Client: The target is a GmrSD restriction endonuclease N-terminal domain-containing protein from Gammaproteobacteria. Where does my 66-residue minibinder sit on it?

Target sequence: MMEQKTTVKHKPNDSILALNTPKKPLKLETTSYDYTVDGVINLIEEGQIDLEILPTQVLWNVEKASVLIESFLMNFPIPPLYCSENEQGKWSIIDGIQRLSALFNFYRNTHPLKGLTILSEFENKKFNELPPQAKRLIHYSIIRIILIKNNHPDILHNVMMRLKSQK

Starting binder: HLTDNQRVTIVFPAVIRVYKQKNPGASQDEVSRAYIKRFNIVEDIGARYPVDELSDDEIWAIYEAQ

Consultant: All structures and outcomes here are computed, not measured. The binder's first two helices cover the target's stretch from Asn151 to Lys164, including nonpolar Pro153, Leu156, Met160 and Met161, and reach its acidic Asp50 and Glu52. Mutations always refer to the binder.

Client: Round one makes Q6E, F12Y, S32A and Y35H. Gln6 has no steady partner, Phe12 touches target Ile16, Pro153, Asp154 and His157, and Ser32 and Tyr35 hydrogen-bond to target Asn151 and His157 respectively. Is the target predicted to be held more firmly?

Consultant: No, less firmly. No reliable pose emerges, and the four effects cannot be separated. The starting design remains the current lead.

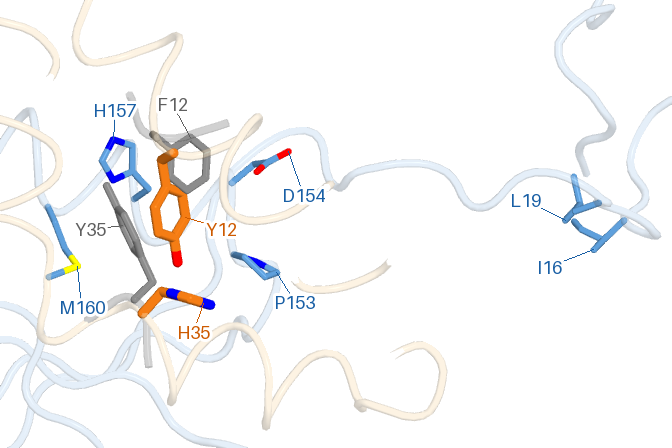
F12Y and Y35H near target Pro153, Asp154 and His157, with old side chains gray, new ones orange and target residues blue. Each close-up shows one of several predicted models, with close polar atoms joined by dashes; a bond that most other predictions lack is treated as absent in the text.

Client: Next come Q6Y, T9F, I36T and Q66N. Thr9 grazes target Ile16 and His157, Gln66 grazes target Thr56, and Ile36 nestles against target Ile94, Leu156 and Met160. Would these mature the predicted affinity?

Consultant: No, it erodes sharply, and the binder's placement is uncertain. Small, polar threonine may suit that greasy patch poorly, though I36T is not isolated.

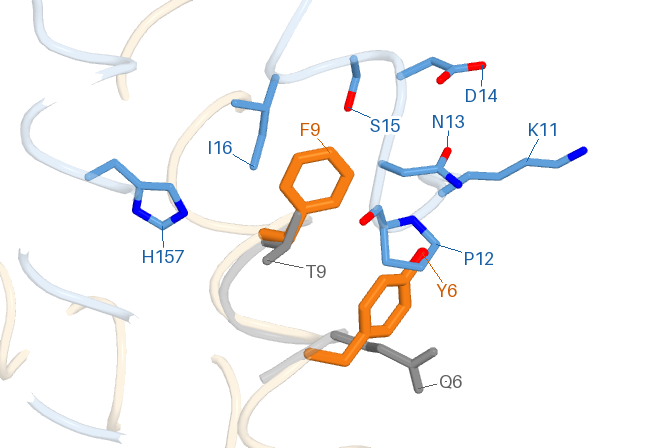
T9F and Q6Y overlaid on the earlier pose, near target Lys11 through Ile16 and His157.

Client: Could F12Y alone, on the helix 1 ring beside target Pro153 and Asp154, boost binding?

Consultant: Yes, predicted binding improves, making this the current lead. Tyr12 rests against target Pro153, Asp154 and His157, hydrogen-bonding to the backbone of the first two and to the Asp154 side chain. Its hydroxyl plausibly helps in this sequence.

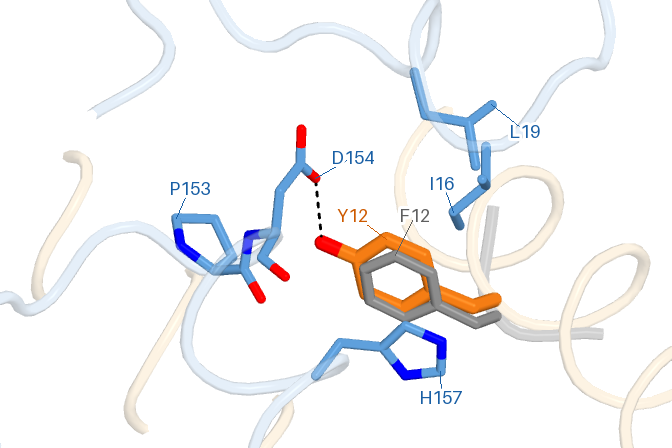
F12Y beside target Pro153, Asp154 and His157.

Client: Take V8M, Q28W, S32V and F39I. Val8 meets target Met161, Phe39 target Met160 and Met161, and Gln28 and Ser32 the target's Asn151 to Pro153 stretch. Is modelled binding stronger or weaker?

Consultant: Much weaker, with no dependable pose. Crowding or loss of the serine hydroxyl could contribute.

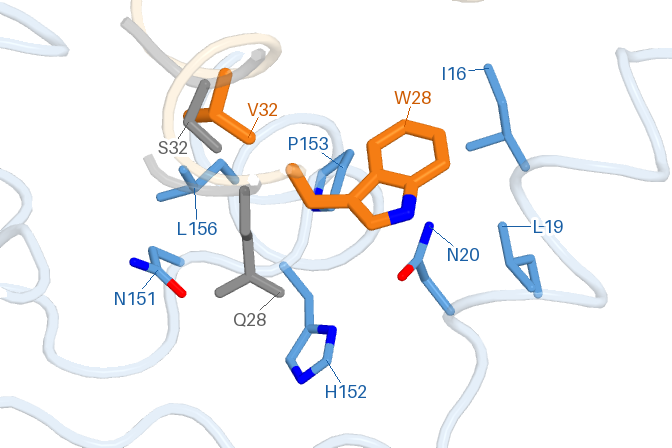
Q28W and S32V near target Asn151, His152 and Pro153.

Client: With Q28K and D44A, Gln28 lies along target Asn151, His152 and Pro153, while Asp44 has no regular contact. Can this variant out-bind the current lead?

Consultant: No, it is predicted to fall short. Both mutations make helix 2 more positive, but without a trustworthy pose the cause stays open.

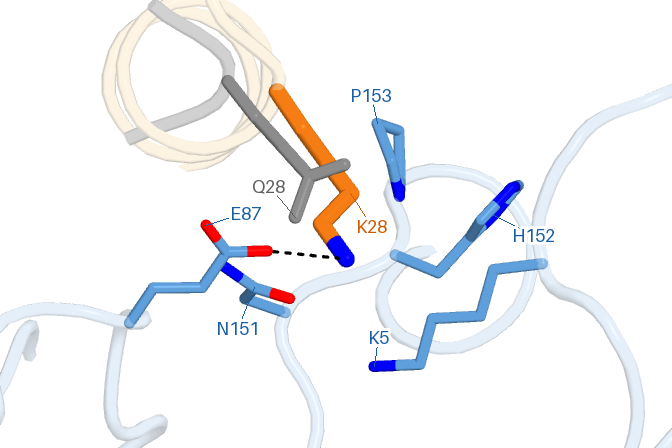
Q28K near target Asn151, His152 and Pro153.

Client: Consider N5T, K20G, Y35E and E43D. Asn5 touches target Met161, Lys20 lacks a partner, Tyr35 bonds to target His157, and Glu43 pairs with target Lys164. Would binding suffer?

Consultant: Yes, predicted binding suffers badly, and no clear pose forms. Glutamate cannot supply tyrosine's ring, and glycine may loosen helix 1; either could matter.

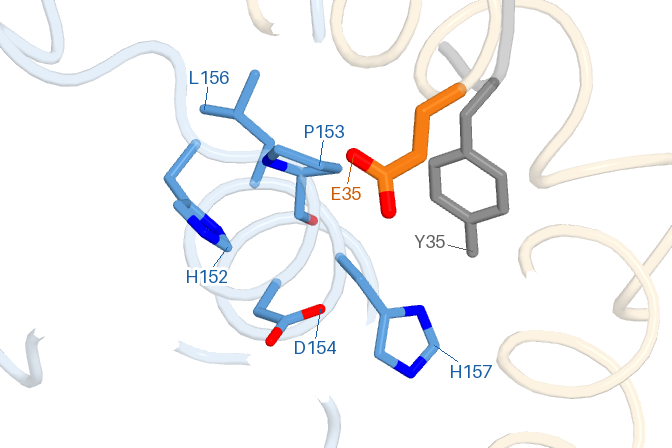
Y35E overlaid on the earlier pose, near target Asp154 and His157.

Client: What about N5T, P13E, S32T and Y35K? Pro13 has no steady contact; the others meet target Met161, Asn151, Pro153 and His157. Is the modelled grip firmer?

Consultant: No, far less firm, with no credible placement. Losing Tyr35 again is suggestive, but other mutations accompany it.

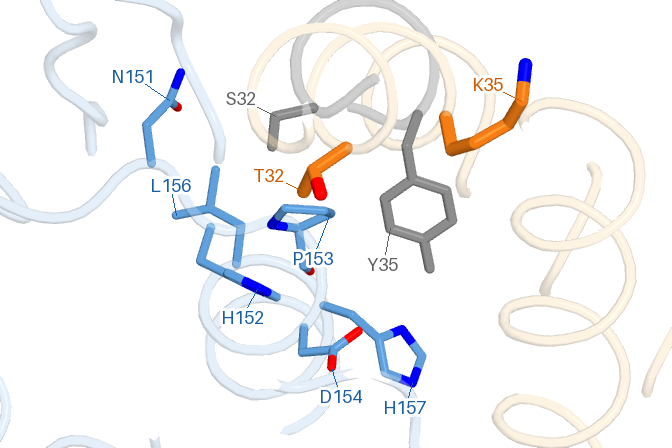
S32T and Y35K overlaid on the earlier pose, near target Asn151 and His157.

Client: Arg33, on helix 2, forms salt bridges with target Asp50 and Glu52. Would R33K count as affinity-maturing?

Consultant: No, predicted affinity erodes and the pose becomes uncertain. The charge is unchanged, so arginine's broader, forked tip may matter in this particular sequence.

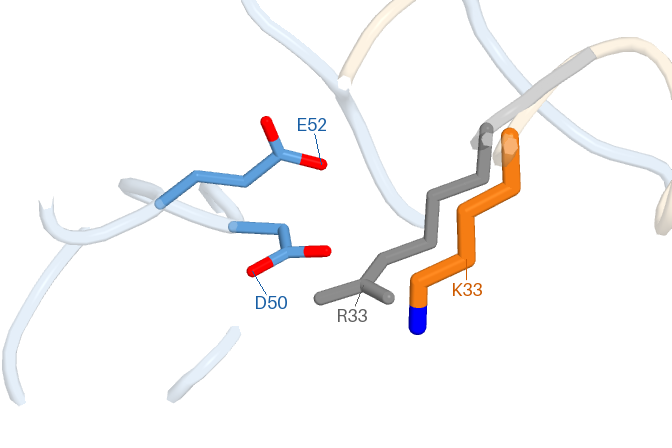
R33K beside target Asp50 and Glu52.

Client: Could R33G, at that same bridging arginine, boost binding?

Consultant: No, it is expected to reduce binding. There is no reliable pose to inspect, but glycine offers no charge and tends to destabilize helices.

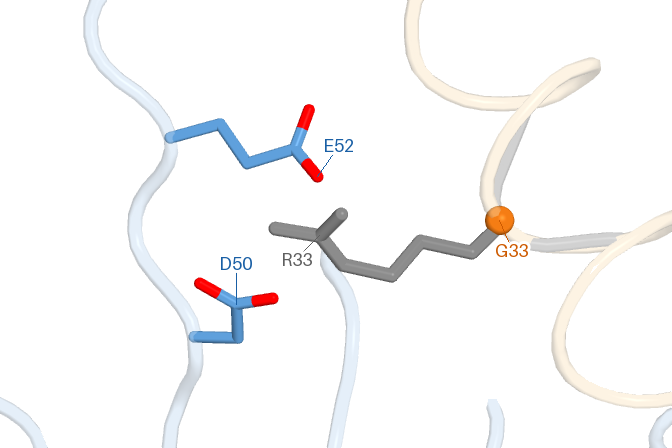
R33G beside target Asp50 and Glu52.

Client: P13R replaces a helix 1 proline with no lasting target contact. Stronger or weaker?

Consultant: Stronger, by prediction, and it becomes the current lead. Arg13 has no steady partner here either, but binder Thr9 gains a hydrogen bond to target His157. Replacing proline may let the helix settle better.

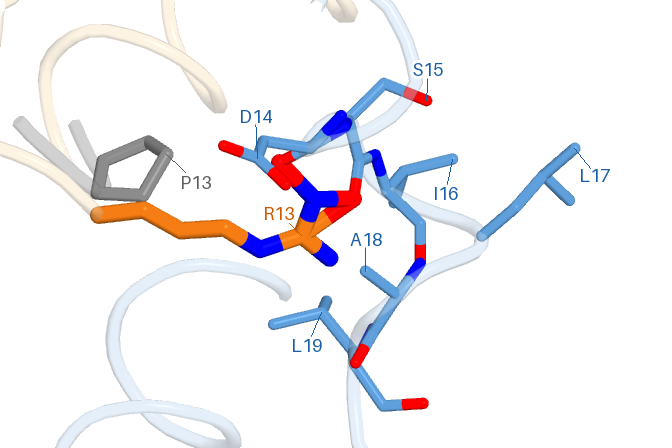
P13R near target Ser15, Leu17 and Leu19.

Client: Now N5D, R33K, E43M and I62L. Asn5 touches target Met161, Arg33 bridges target Asp50 and Glu52, Glu43 pairs with target Lys164, and Ile62 on helix 3 has no partner. Can this out-bind the current lead?

Consultant: Yes, the predictions say it can, so all four carry forward. Asp5 still touches target Met161, Lys33 bridges only target Asp50, and Met43 lies against target Lys164 without a salt bridge. These contacts do not explain the gain. R33K loses on its own, so its context probably matters.

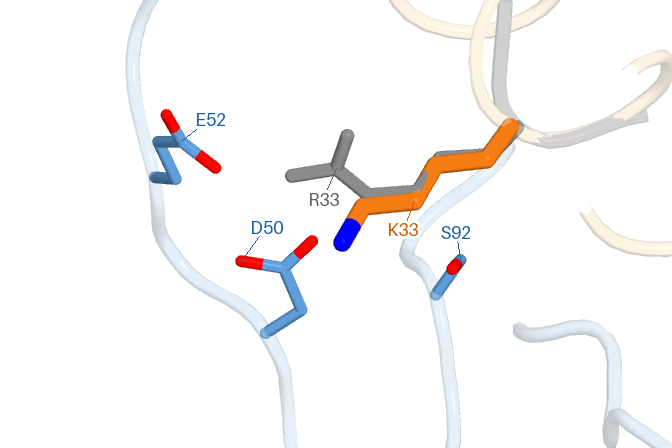
R33K near target Asp50, Glu52 and Ser92.

Client: Val31 on helix 2 leans on target Pro153. Would binding suffer with V31I?

Consultant: No, predicted binding holds about steady, and the mutation is not kept. Ile31 makes the same contact, and binder Asn40 gains a hydrogen bond to target Lys164. The extra carbon seems merely tolerated.

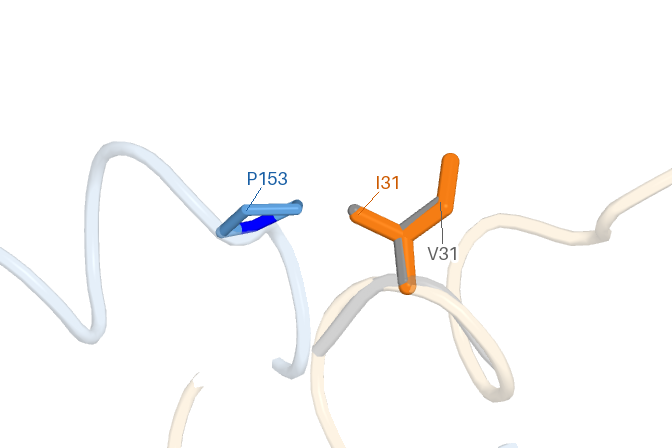
V31I beside target Pro153.

Client: Ser32 touches target Asn151 and hydrogen-bonds to its backbone. Does S32I hold the target more firmly?

Consultant: No, less firmly in the model. Ile32 touches target Asn151, His152, Pro153 and Leu156, but lacks that bond, and the pose shifts. Binder Gln28 now bonds to the target's Asn151 backbone, while binder Tyr12 and Val31 lose their packing against target Asp154 and Pro153 respectively. The spot seems to prefer something small and polar.

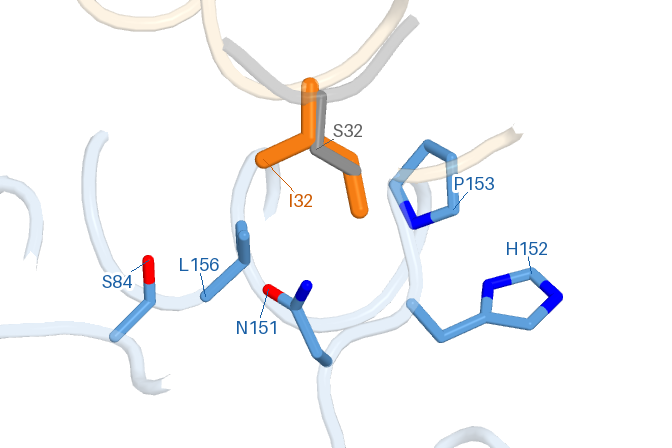
S32I among target Asn151, His152, Pro153 and Leu156.

Client: Would Q6E, T9D, I16V and K33R mature affinity? Binder Gln6 and Ile16 lack steady partners, Thr9 bonds to target His157, and Lys33 pairs with target Asp50.

Consultant: No, predicted affinity stays roughly flat, so the current lead stands. Asp9 keeps the bond and Arg33 regains target Glu52, suggesting that this bridge adds little here.

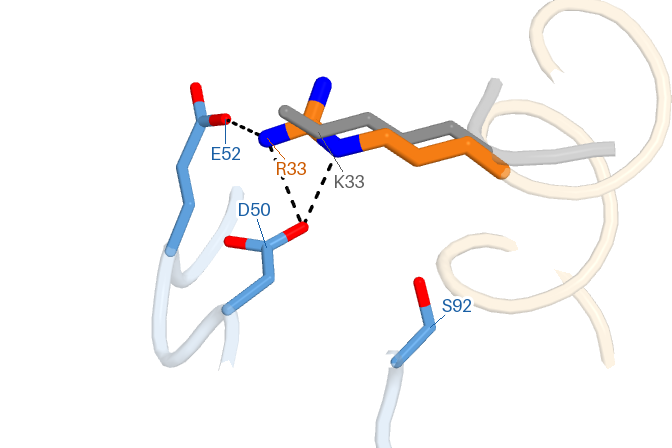
K33R near target Asp50, Glu52 and Ser92.

Client: Could D5F, R13V, Y35N and E53Q boost binding? Asp5 touches target Met161, Arg13 brushes target Leu17, Tyr35 engages target His157, and loop residue Glu53 has no partner.

Consultant: No, computed binding drops steeply, leaving no convincing pose. Removing Tyr35 is again a suspect.

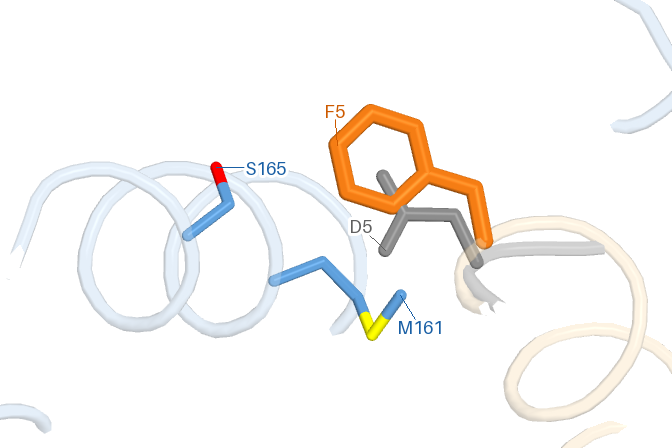
D5F overlaid on the earlier pose, near target Met161 and Ser165.

Client: Then D29S with Y35N. Asp29 touches target Asn86 and bonds to target Asn151 and the Glu87 backbone, despite sharing that glutamate's charge. Tyr35 still meets target His157. Stronger or weaker?

Consultant: Far weaker, as predicted binding goes, and the placement is unresolved. Either mutation could disrupt hydrogen bonds from helix 2.

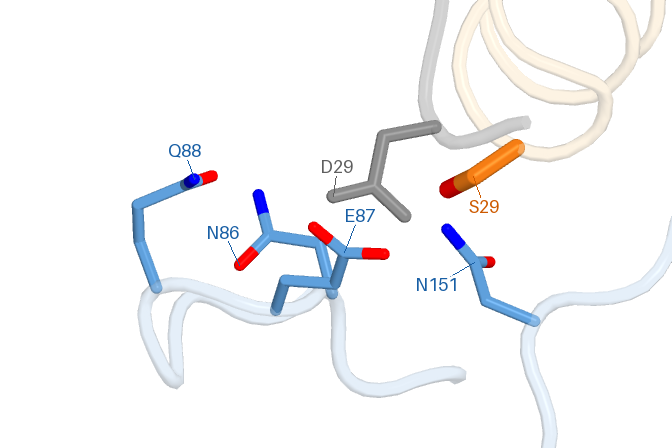
D29S overlaid on the earlier pose, near target Asn86, Glu87 and Asn151.

Client: Can Y12F with A34W out-bind the current lead? Tyr12 bonds to target Pro153 and Asp154, while Ala34 on helix 2 has no steady contact.

Consultant: Yes, it is predicted to, and both are kept. Phe12 retains the ring packing without the hydrogen bonds, Trp34 finds no steady partner, and binder Lys33 loses its bridge to target Asp50. The contacts leave the gain unexplained, but the hydroxyl appears dispensable alongside Trp34.

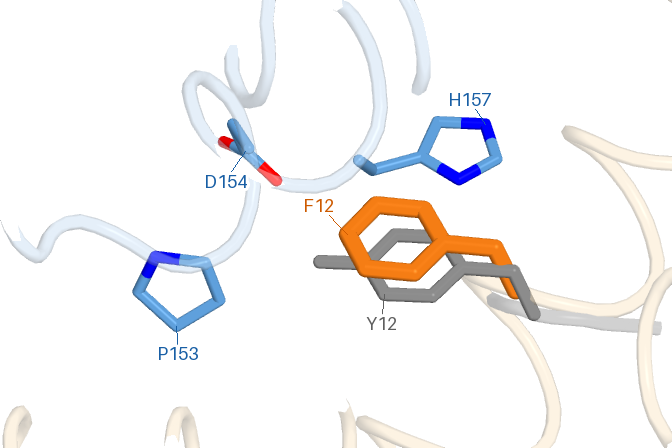
Y12F beside target Pro153, Asp154 and His157.

Client: Would binding suffer with R13L, D29I, N40D and D52E? Arg13 now bonds to the target's Ser15 backbone and touches its Leu19. Asp29 bonds to target Glu87 and Asn151, Asn40 grazes target Lys164, and binder Asp52 touches target Thr6.

Consultant: Yes, predicted binding suffers greatly. Leu13 has no steady partner, Ile29 packs without hydrogen bonds, and binder Asp40 and Glu52 only skim the target. Binder Glu30 also ends up near like-charged target Glu87. Lost bonds and repulsion may both contribute.

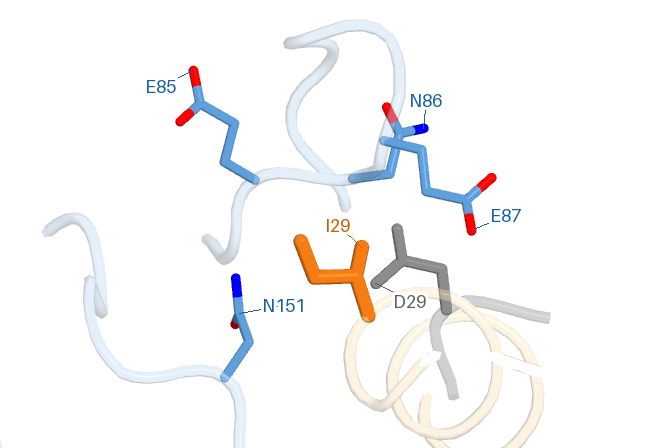
D29I near target Asn86, Glu87 and Asn151.

Client: Which design comes out best?

Consultant: The one carrying N5D, P13R, R33K, A34W, E43M and I62L, with position 12 back at phenylalanine. It is predicted to bind far better than the start, with a confidently modelled interface.

Its sequence: HLTDDQRVTIVFRAVIRVYKQKNPGASQDEVSKWYIKRFNIVMDIGARYPVDELSDDEIWALYEAQ

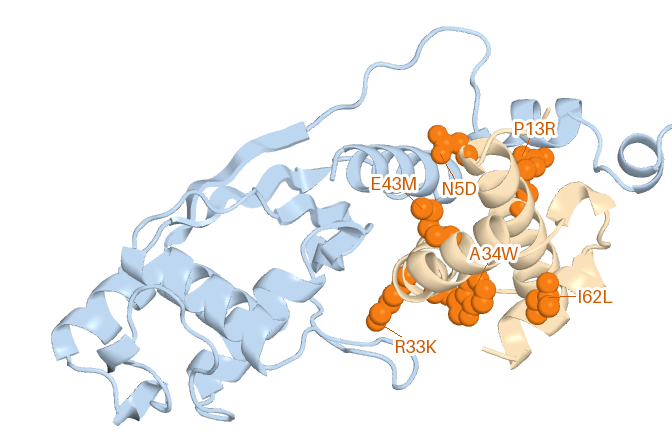
The final complex, with the target pale blue, the binder pale orange and side chains differing from the start as orange spheres.

Client: So what does this target want from a binder?

Consultant: The predictions favor aromatic rings at binder positions 12 and 35, around target Pro153 and His157, with nonpolar Val8, Ile36 and Phe39 covering the patch around target Met160 and Met161. They favor hydrogen bonds from binder Asp29 and Ser32 to target Asn151, and arginine over proline at binder position 13. Binder Lys37 keeps a salt bridge to target Asp50, though no round tests it, while the best choices at positions 12 and 33 seem to depend on the surrounding sequence.

They disfavor bulk at binder position 32 and glycine at 33. Every variant replacing binder Gln28, Asp29 or Tyr35 also fares worse, although always with other mutations present, so those are residues to change only with caution.